# Mutating an antibody against 5-formyltetrahydrofolate cyclo-ligase

The target is 5-formyltetrahydrofolate cyclo-ligase from *Hoylesella shahii*.

Target sequence: MKQENKETTAVDVQPYIDALMHTFSPAATPEETTHFFTTAEVMAGMQQINPSLAVSAEQVAHALARAGFRLCNRPGSQGISFRWMFREKAPRGQDVRTK

Starting antibody Fv, numbered sequentially along each chain: VH: EVQLVESGGGLVQPGGSLRLSCAASGYTTSVYYYHWVRQAPGKGLEWVGMINSNSGYTRFNPNFKDRFTISADTSKNTAYLQMNSLRAEDTAVYYCATTGYTGLFLEYWGQGTLVTVSS VL: DIQMTQSPSSLSASVGDRVTITCKSSQSAYNDEVYLNLLAWYQQKPGKAPKLLIYWAFNLESGVPSRFSGSGSGTDFTLTISSLQPEDFATYYCQQVYDYISTFGQGTKVEIK

All structures and binding changes here are computational predictions, not measurements.

## 1. Heavy S55H/Y101V, light Y30R/W56V

In the starting design, our first reference, heavy Y101 in CDR-H3 lay against target T29, P30 and C72 and made a backbone hydrogen bond with N73. Light Y30 hydrogen-bonded to target E58, light W56 touched L71, and heavy S55 had no lasting partner.

The mutant was predicted to weaken binding. Heavy H55 reached target G76 and Q78, and light R30 formed a salt bridge with E58, but heavy V101 kept only P30 and light V56 merely grazed A65. Losing two large aromatics probably outweighed the gains.

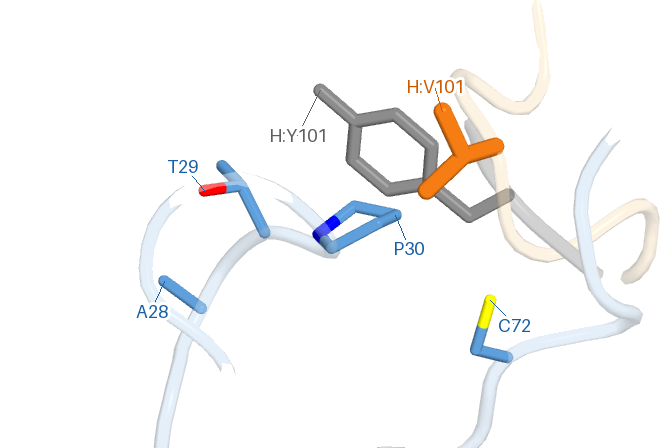
Heavy Y101V near target T29, P30 and C72, with the old side chain gray, the new one orange and target residues blue. The close-ups each come from a single predicted structure, whose polar contacts are dashed; the text counts only contacts that most of the models share.

## 2. Heavy T28A/Y101S/L104K, light L36D

Besides heavy Y101, this mutant replaced two leucines: heavy L104 on target F82, and light L36 on A61 and W84. Heavy T28 had no regular contact.

Predicted affinity fell sharply, and the antibody could not be placed reliably. Putting charges against nonpolar surfaces while removing the tyrosine ring is a plausible cause.

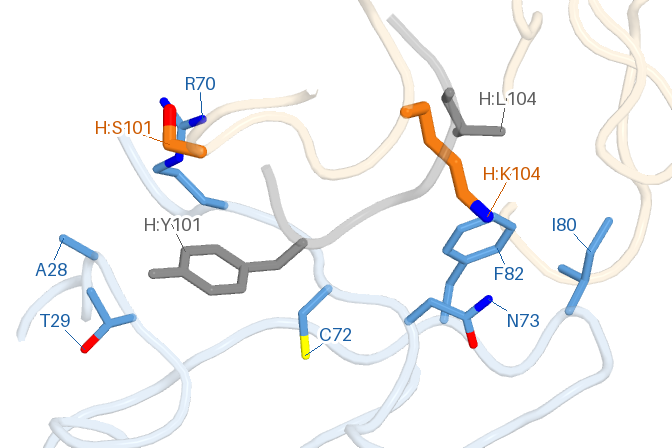
Heavy Y101S/L104K laid onto the reference pose, near target T29, C72, N73 and F82.

## 3. Heavy T102S

Heavy T102, in CDR-H3, rested on L71 in a target strand.

Predicted binding improved, and this mutant became the reference. Serine kept the L71 contact, and its backbone hydrogen-bonded to target N73. Dropping threonine's methyl group may have let the loop settle against the strand.

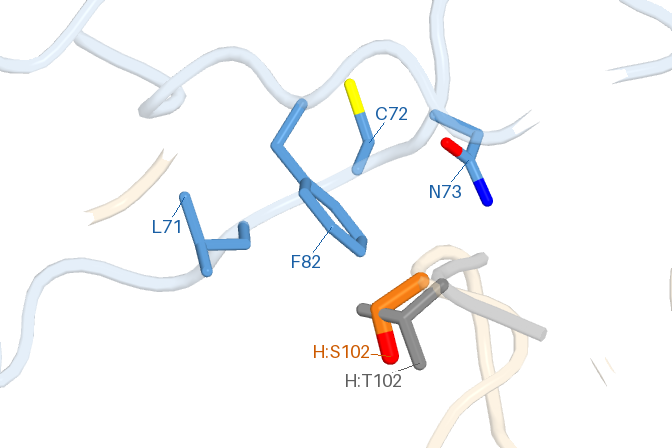
Heavy T102S beside target L71, C72, N73 and F82.

## 4. Light E33V/V34K

In CDR-L1, light E33 touched target S81 and hydrogen-bonded to the F82 backbone. Light V34 sat against target L71 and F82, its backbone bonded to T39.

The pair was computed to be highly unfavorable, leaving no trustworthy pose. Valine cannot make glutamate's side-chain hydrogen bond, and lysine likely suits the greasy neighboring site poorly.

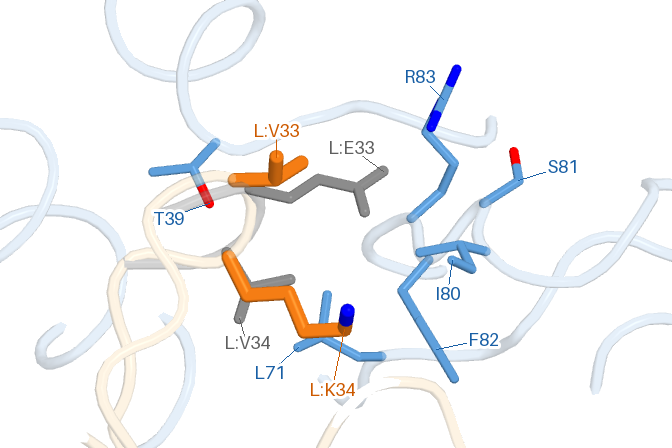
Light E33V/V34K near target T39, L71, S81 and F82.

## 5. Heavy Y57R/G103N, light N31Y/N59H

All four original residues made only glancing contacts: heavy Y57 with target Q78, heavy G103 with N73, light N31 with F82, and light N59 with A65 and R66.

The mutant was expected to reduce affinity greatly. Heavy R57 found no partner, though heavy N103 and light Y31 both reached target F82 and light H59 bonded to the A65 backbone. Elsewhere, hydrogen bonds to target E31 and E58 disappeared, as did heavy Y101's contact with C72. The added bulk may have disturbed the existing fit.

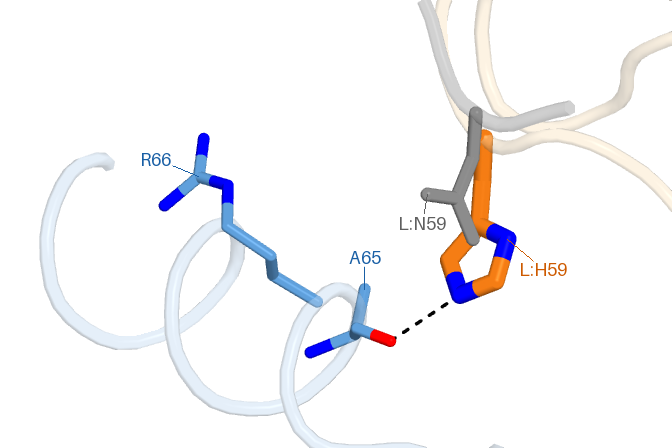
Light N59H beside target A65 and R66.

## 6. Light L36F

Light L36, in CDR-L1, nestled between target helix residues A61 and H62 and strand residue W84.

Predicted binding was reduced. Phenylalanine kept those partners and added target A65, but despite some gains nearby, hydrogen bonds to E31, T39 and N73 were lost. The ring seems too large to fit without displacing other contacts.

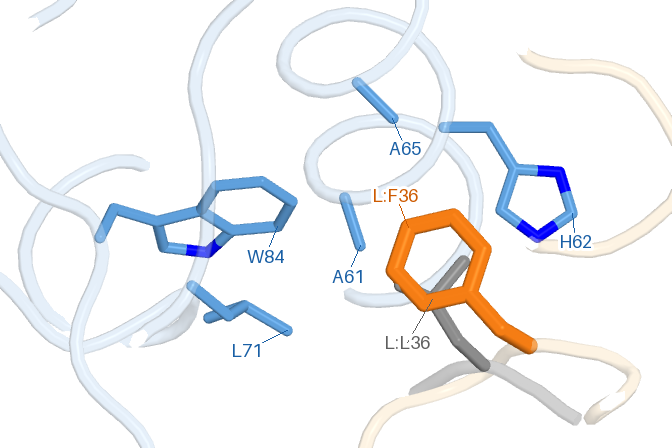
Light L36F among target A61, H62, A65 and W84.

## 7. Light Y35M/F58L

Light Y35 spanned target T39, A57 and E58, while light F58 in CDR-L2 leaned on H62 and R66.

The pair was predicted to weaken binding. Light M35 kept only target A57, light L58 kept only H62, and light Y30 let go of E58. Light N59 gained a hydrogen bond to target H62, which apparently did not make up for the reduced coverage.

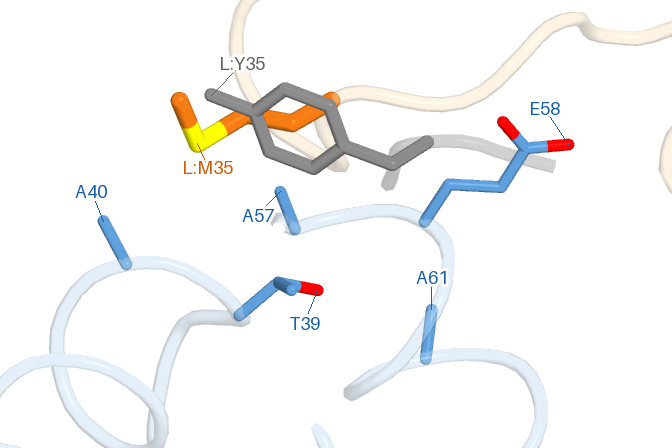
Light Y35M near target T39, A57 and E58.

## 8. Light F58E/N59W

These CDR-L2 neighbors faced a target helix, light F58 covering H62 and R66 and light N59 brushing A65 and R66.

Predicted affinity fell. Light W59 hydrogen-bonded to target H62, but the new glutamate sat close to the target's own E58, suggesting repulsion. The salt bridge from heavy E107 to target R70 also broke.

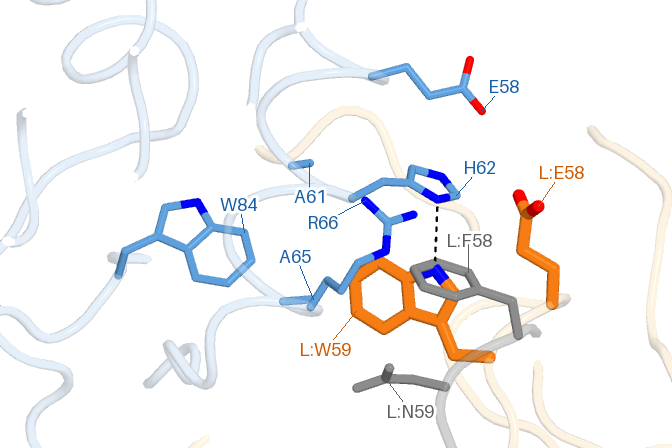
Light F58E/N59W facing target E58, H62, A65 and R66.

## 9. Heavy Y101W/S102R, light W56E/Y100W

Heavy Y101 and S102 ran along target L71 to N73. Light W56 touched target A65, L71 and W84, and light Y100 in CDR-L3 hydrogen-bonded to N73 and the G79 backbone.

The combination was computed to be strongly unfavorable, with no dependable binding arrangement. Three larger side chains may have crowded the interface, while glutamate would match tryptophan's nonpolar site badly.

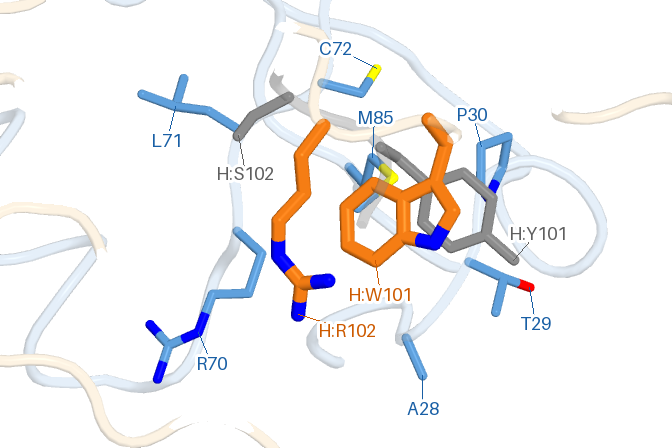
Heavy Y101W/S102R near target P30, R70, L71 and C72.

## 10. Light N31I/Y35V

In CDR-L1, light N31 skimmed target F82, and light Y35 covered T39, A57 and E58.

Predicted binding was greatly reduced, and the complex's geometry became uncertain. Valine is probably too short to stand in for tyrosine, though the isoleucine could share the blame.

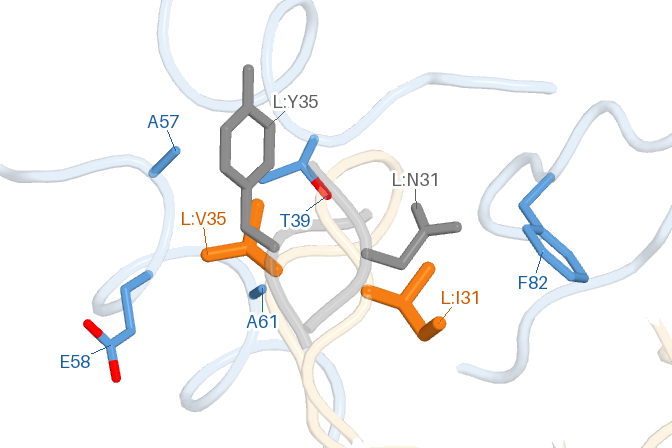
Light N31I/Y35V near target T39, A57, E58 and F82.

## 11. Heavy Y57K, light F58Y

Heavy Y57 in CDR-H2 just reached target Q78, and light F58 lay on H62 and R66.

The mutant was expected to reduce affinity. Lysine stayed marginal, the new tyrosine touched only target H62, and light Y30 and Y35 both left E58, while light N59 gained a bond to H62. These shifts do not clearly explain the result.

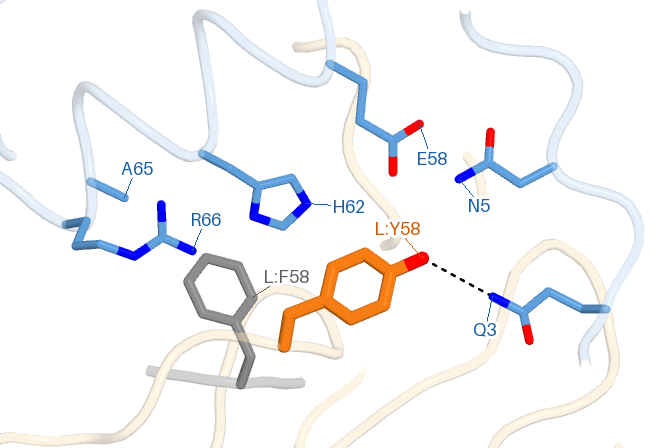
Light F58Y near target E58, H62 and R66.

## 12. Heavy S102A/E107M, light Y30F/F58I

Heavy S102 contacted target L71 and N73, and heavy E107 formed a salt bridge with R70. Light Y30 hydrogen-bonded to target E58, and light F58 touched H62 and R66.

Predicted affinity dropped. Heavy A102 fitted against target L71, C72 and F82 without the N73 bond, and light I58 retained H62. Methionine lost the salt bridge and light F30 the hydrogen bond, so the missing polar contacts may be responsible.

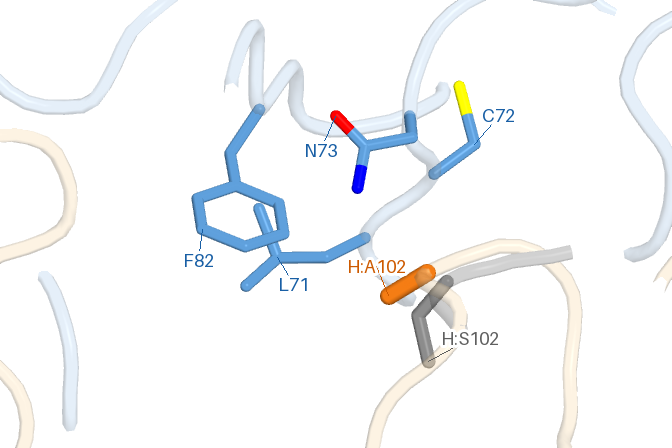
Heavy S102A beside target L71, C72, N73 and F82.

## 13. Light F58I/N59D

Light F58 rested on target H62 and R66, with light N59 at the fringe of A65 and R66.

The pair was predicted to strengthen binding and became the reference. Isoleucine stayed on target H62, while aspartate hydrogen-bonded to H62 and formed a salt bridge with R66. That charge pairing is a likely contributor, although neither mutation was tried alone. Light Y30 and Y35 lost target E58 here too, so those contacts appear dispensable.

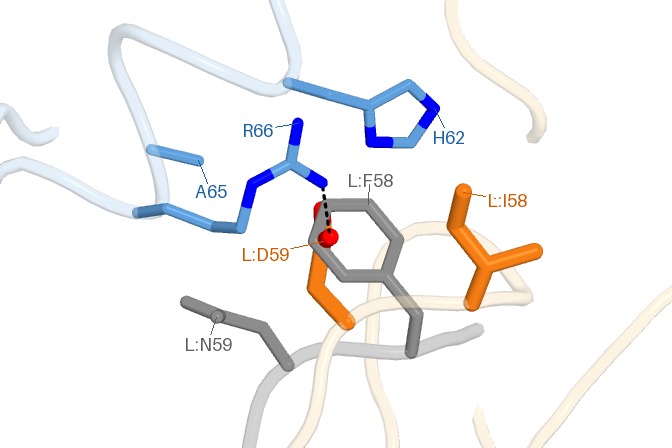
Light F58I/N59D facing target H62, A65 and R66.

## 14. Light Y35F/L36N

Light Y35 now touched target T39 and A57, and light L36 still sat on A61, H62 and W84.

Predicted affinity fell steeply. The antibody shifted, with light F35 on target A57 and E58 and light N36 holding nothing consistently. Heavy-chain hydrogen bonds to target N73 appeared, but other contacts with T39, H62 and L71 vanished. Polar asparagine probably could not replace leucine as a hydrophobic anchor.

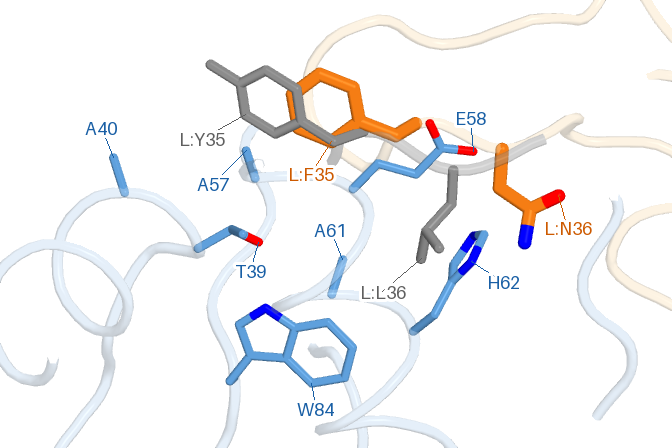
Light Y35F/L36N near target T39, A57, A61 and W84.

## 15. Heavy T99S

Heavy T99, in CDR-H3, had no persistent contact with the target.

Predicted binding was essentially unchanged, so the reference stayed. Serine made no lasting contact either, as might be expected for a conservative swap away from the target.

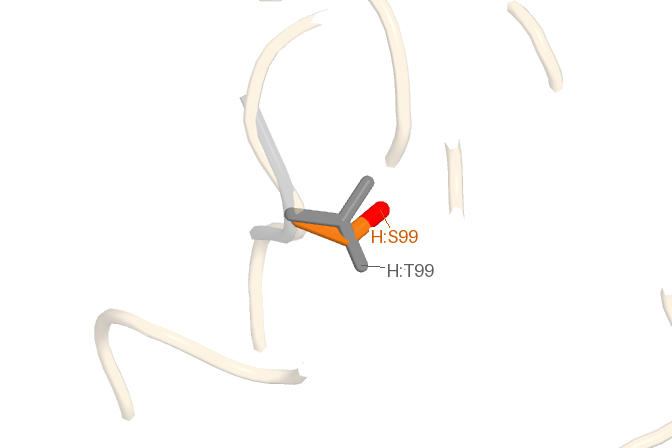
Heavy T99S, with no target residue close enough to draw.

## 16. Heavy S30I/T99S/F105I, light Y100F

None of the three heavy residues steadily touched the target. Light Y100 hydrogen-bonded to target N73 and lay against N73 and I80.

The mutant was expected to enhance affinity and was kept. Light F100 gave up the hydrogen bond and nestled against target N73 and F82, while heavy Y33 gained a bond to N73. The mutated heavy positions stayed out of contact. Better nonpolar packing may have helped, but indirect effects of heavy S30I or F105I cannot be excluded.

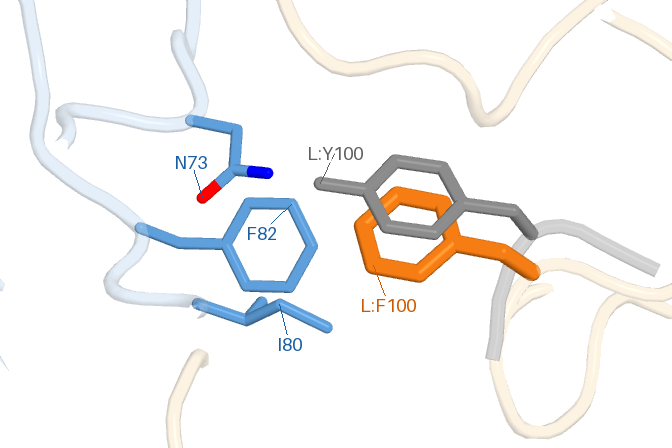
Light Y100F beside target N73, I80 and F82.

## What this target wants

Mutant 16 was the best design overall, with a confidently modelled interface and much better predicted binding than the start. It carried heavy S30I/T99S/T102S/F105I and light F58I/N59D/Y100F.

Final sequence: VH: EVQLVESGGGLVQPGGSLRLSCAASGYTTIVYYYHWVRQAPGKGLEWVGMINSNSGYTRFNPNFKDRFTISADTSKNTAYLQMNSLRAEDTAVYYCATSGYSGLILEYWGQGTLVTVSS VL: DIQMTQSPSSLSASVGDRVTITCKSSQSAYNDEVYLNLLAWYQQKPGKAPKLLIYWAIDLESGVPSRFSGSGSGTDFTLTISSLQPEDFATYYCQQVYDFISTFGQGTKVEIK

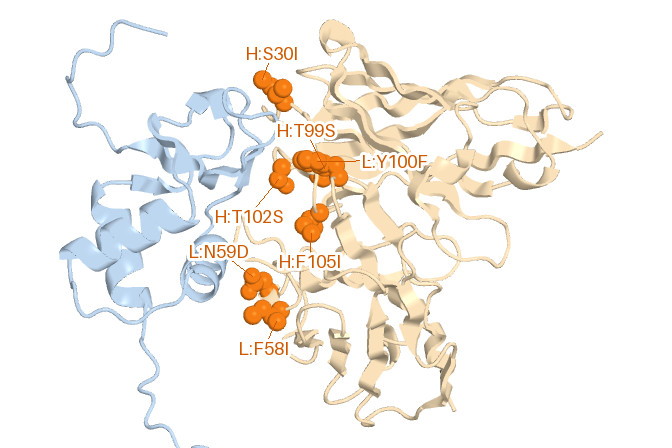
The final complex, with the target pale blue, the antibody pale orange and side chains that differ from the start as orange spheres.

The predictions favored nonpolar coverage of target L71, F82 and W84, supplied by heavy L104 and light V34, L36, W56 and F100. Alongside it, they favored a tyrosine at heavy 101 over target P30 and C72, a small serine at heavy 102, and a tyrosine at light 35 against T39 and A57.

Polar contacts completed the modelled interface: heavy Y32 with target E31, heavy Y33 and the Y101 backbone with N73, and light E33 with the F82 backbone. At the helix bearing target H62 and R66, the preferred pairing was isoleucine at light 58 and aspartate at light 59.

The predictions argued against charges on the hydrophobic patch, a larger or polar residue at light 36, smaller residues at heavy 101 or light 35, and an acid at light 58 near target E58. Most of these lessons came from combined mutations, so they remain inferences, and extra contacts alone did not ensure better predicted binding.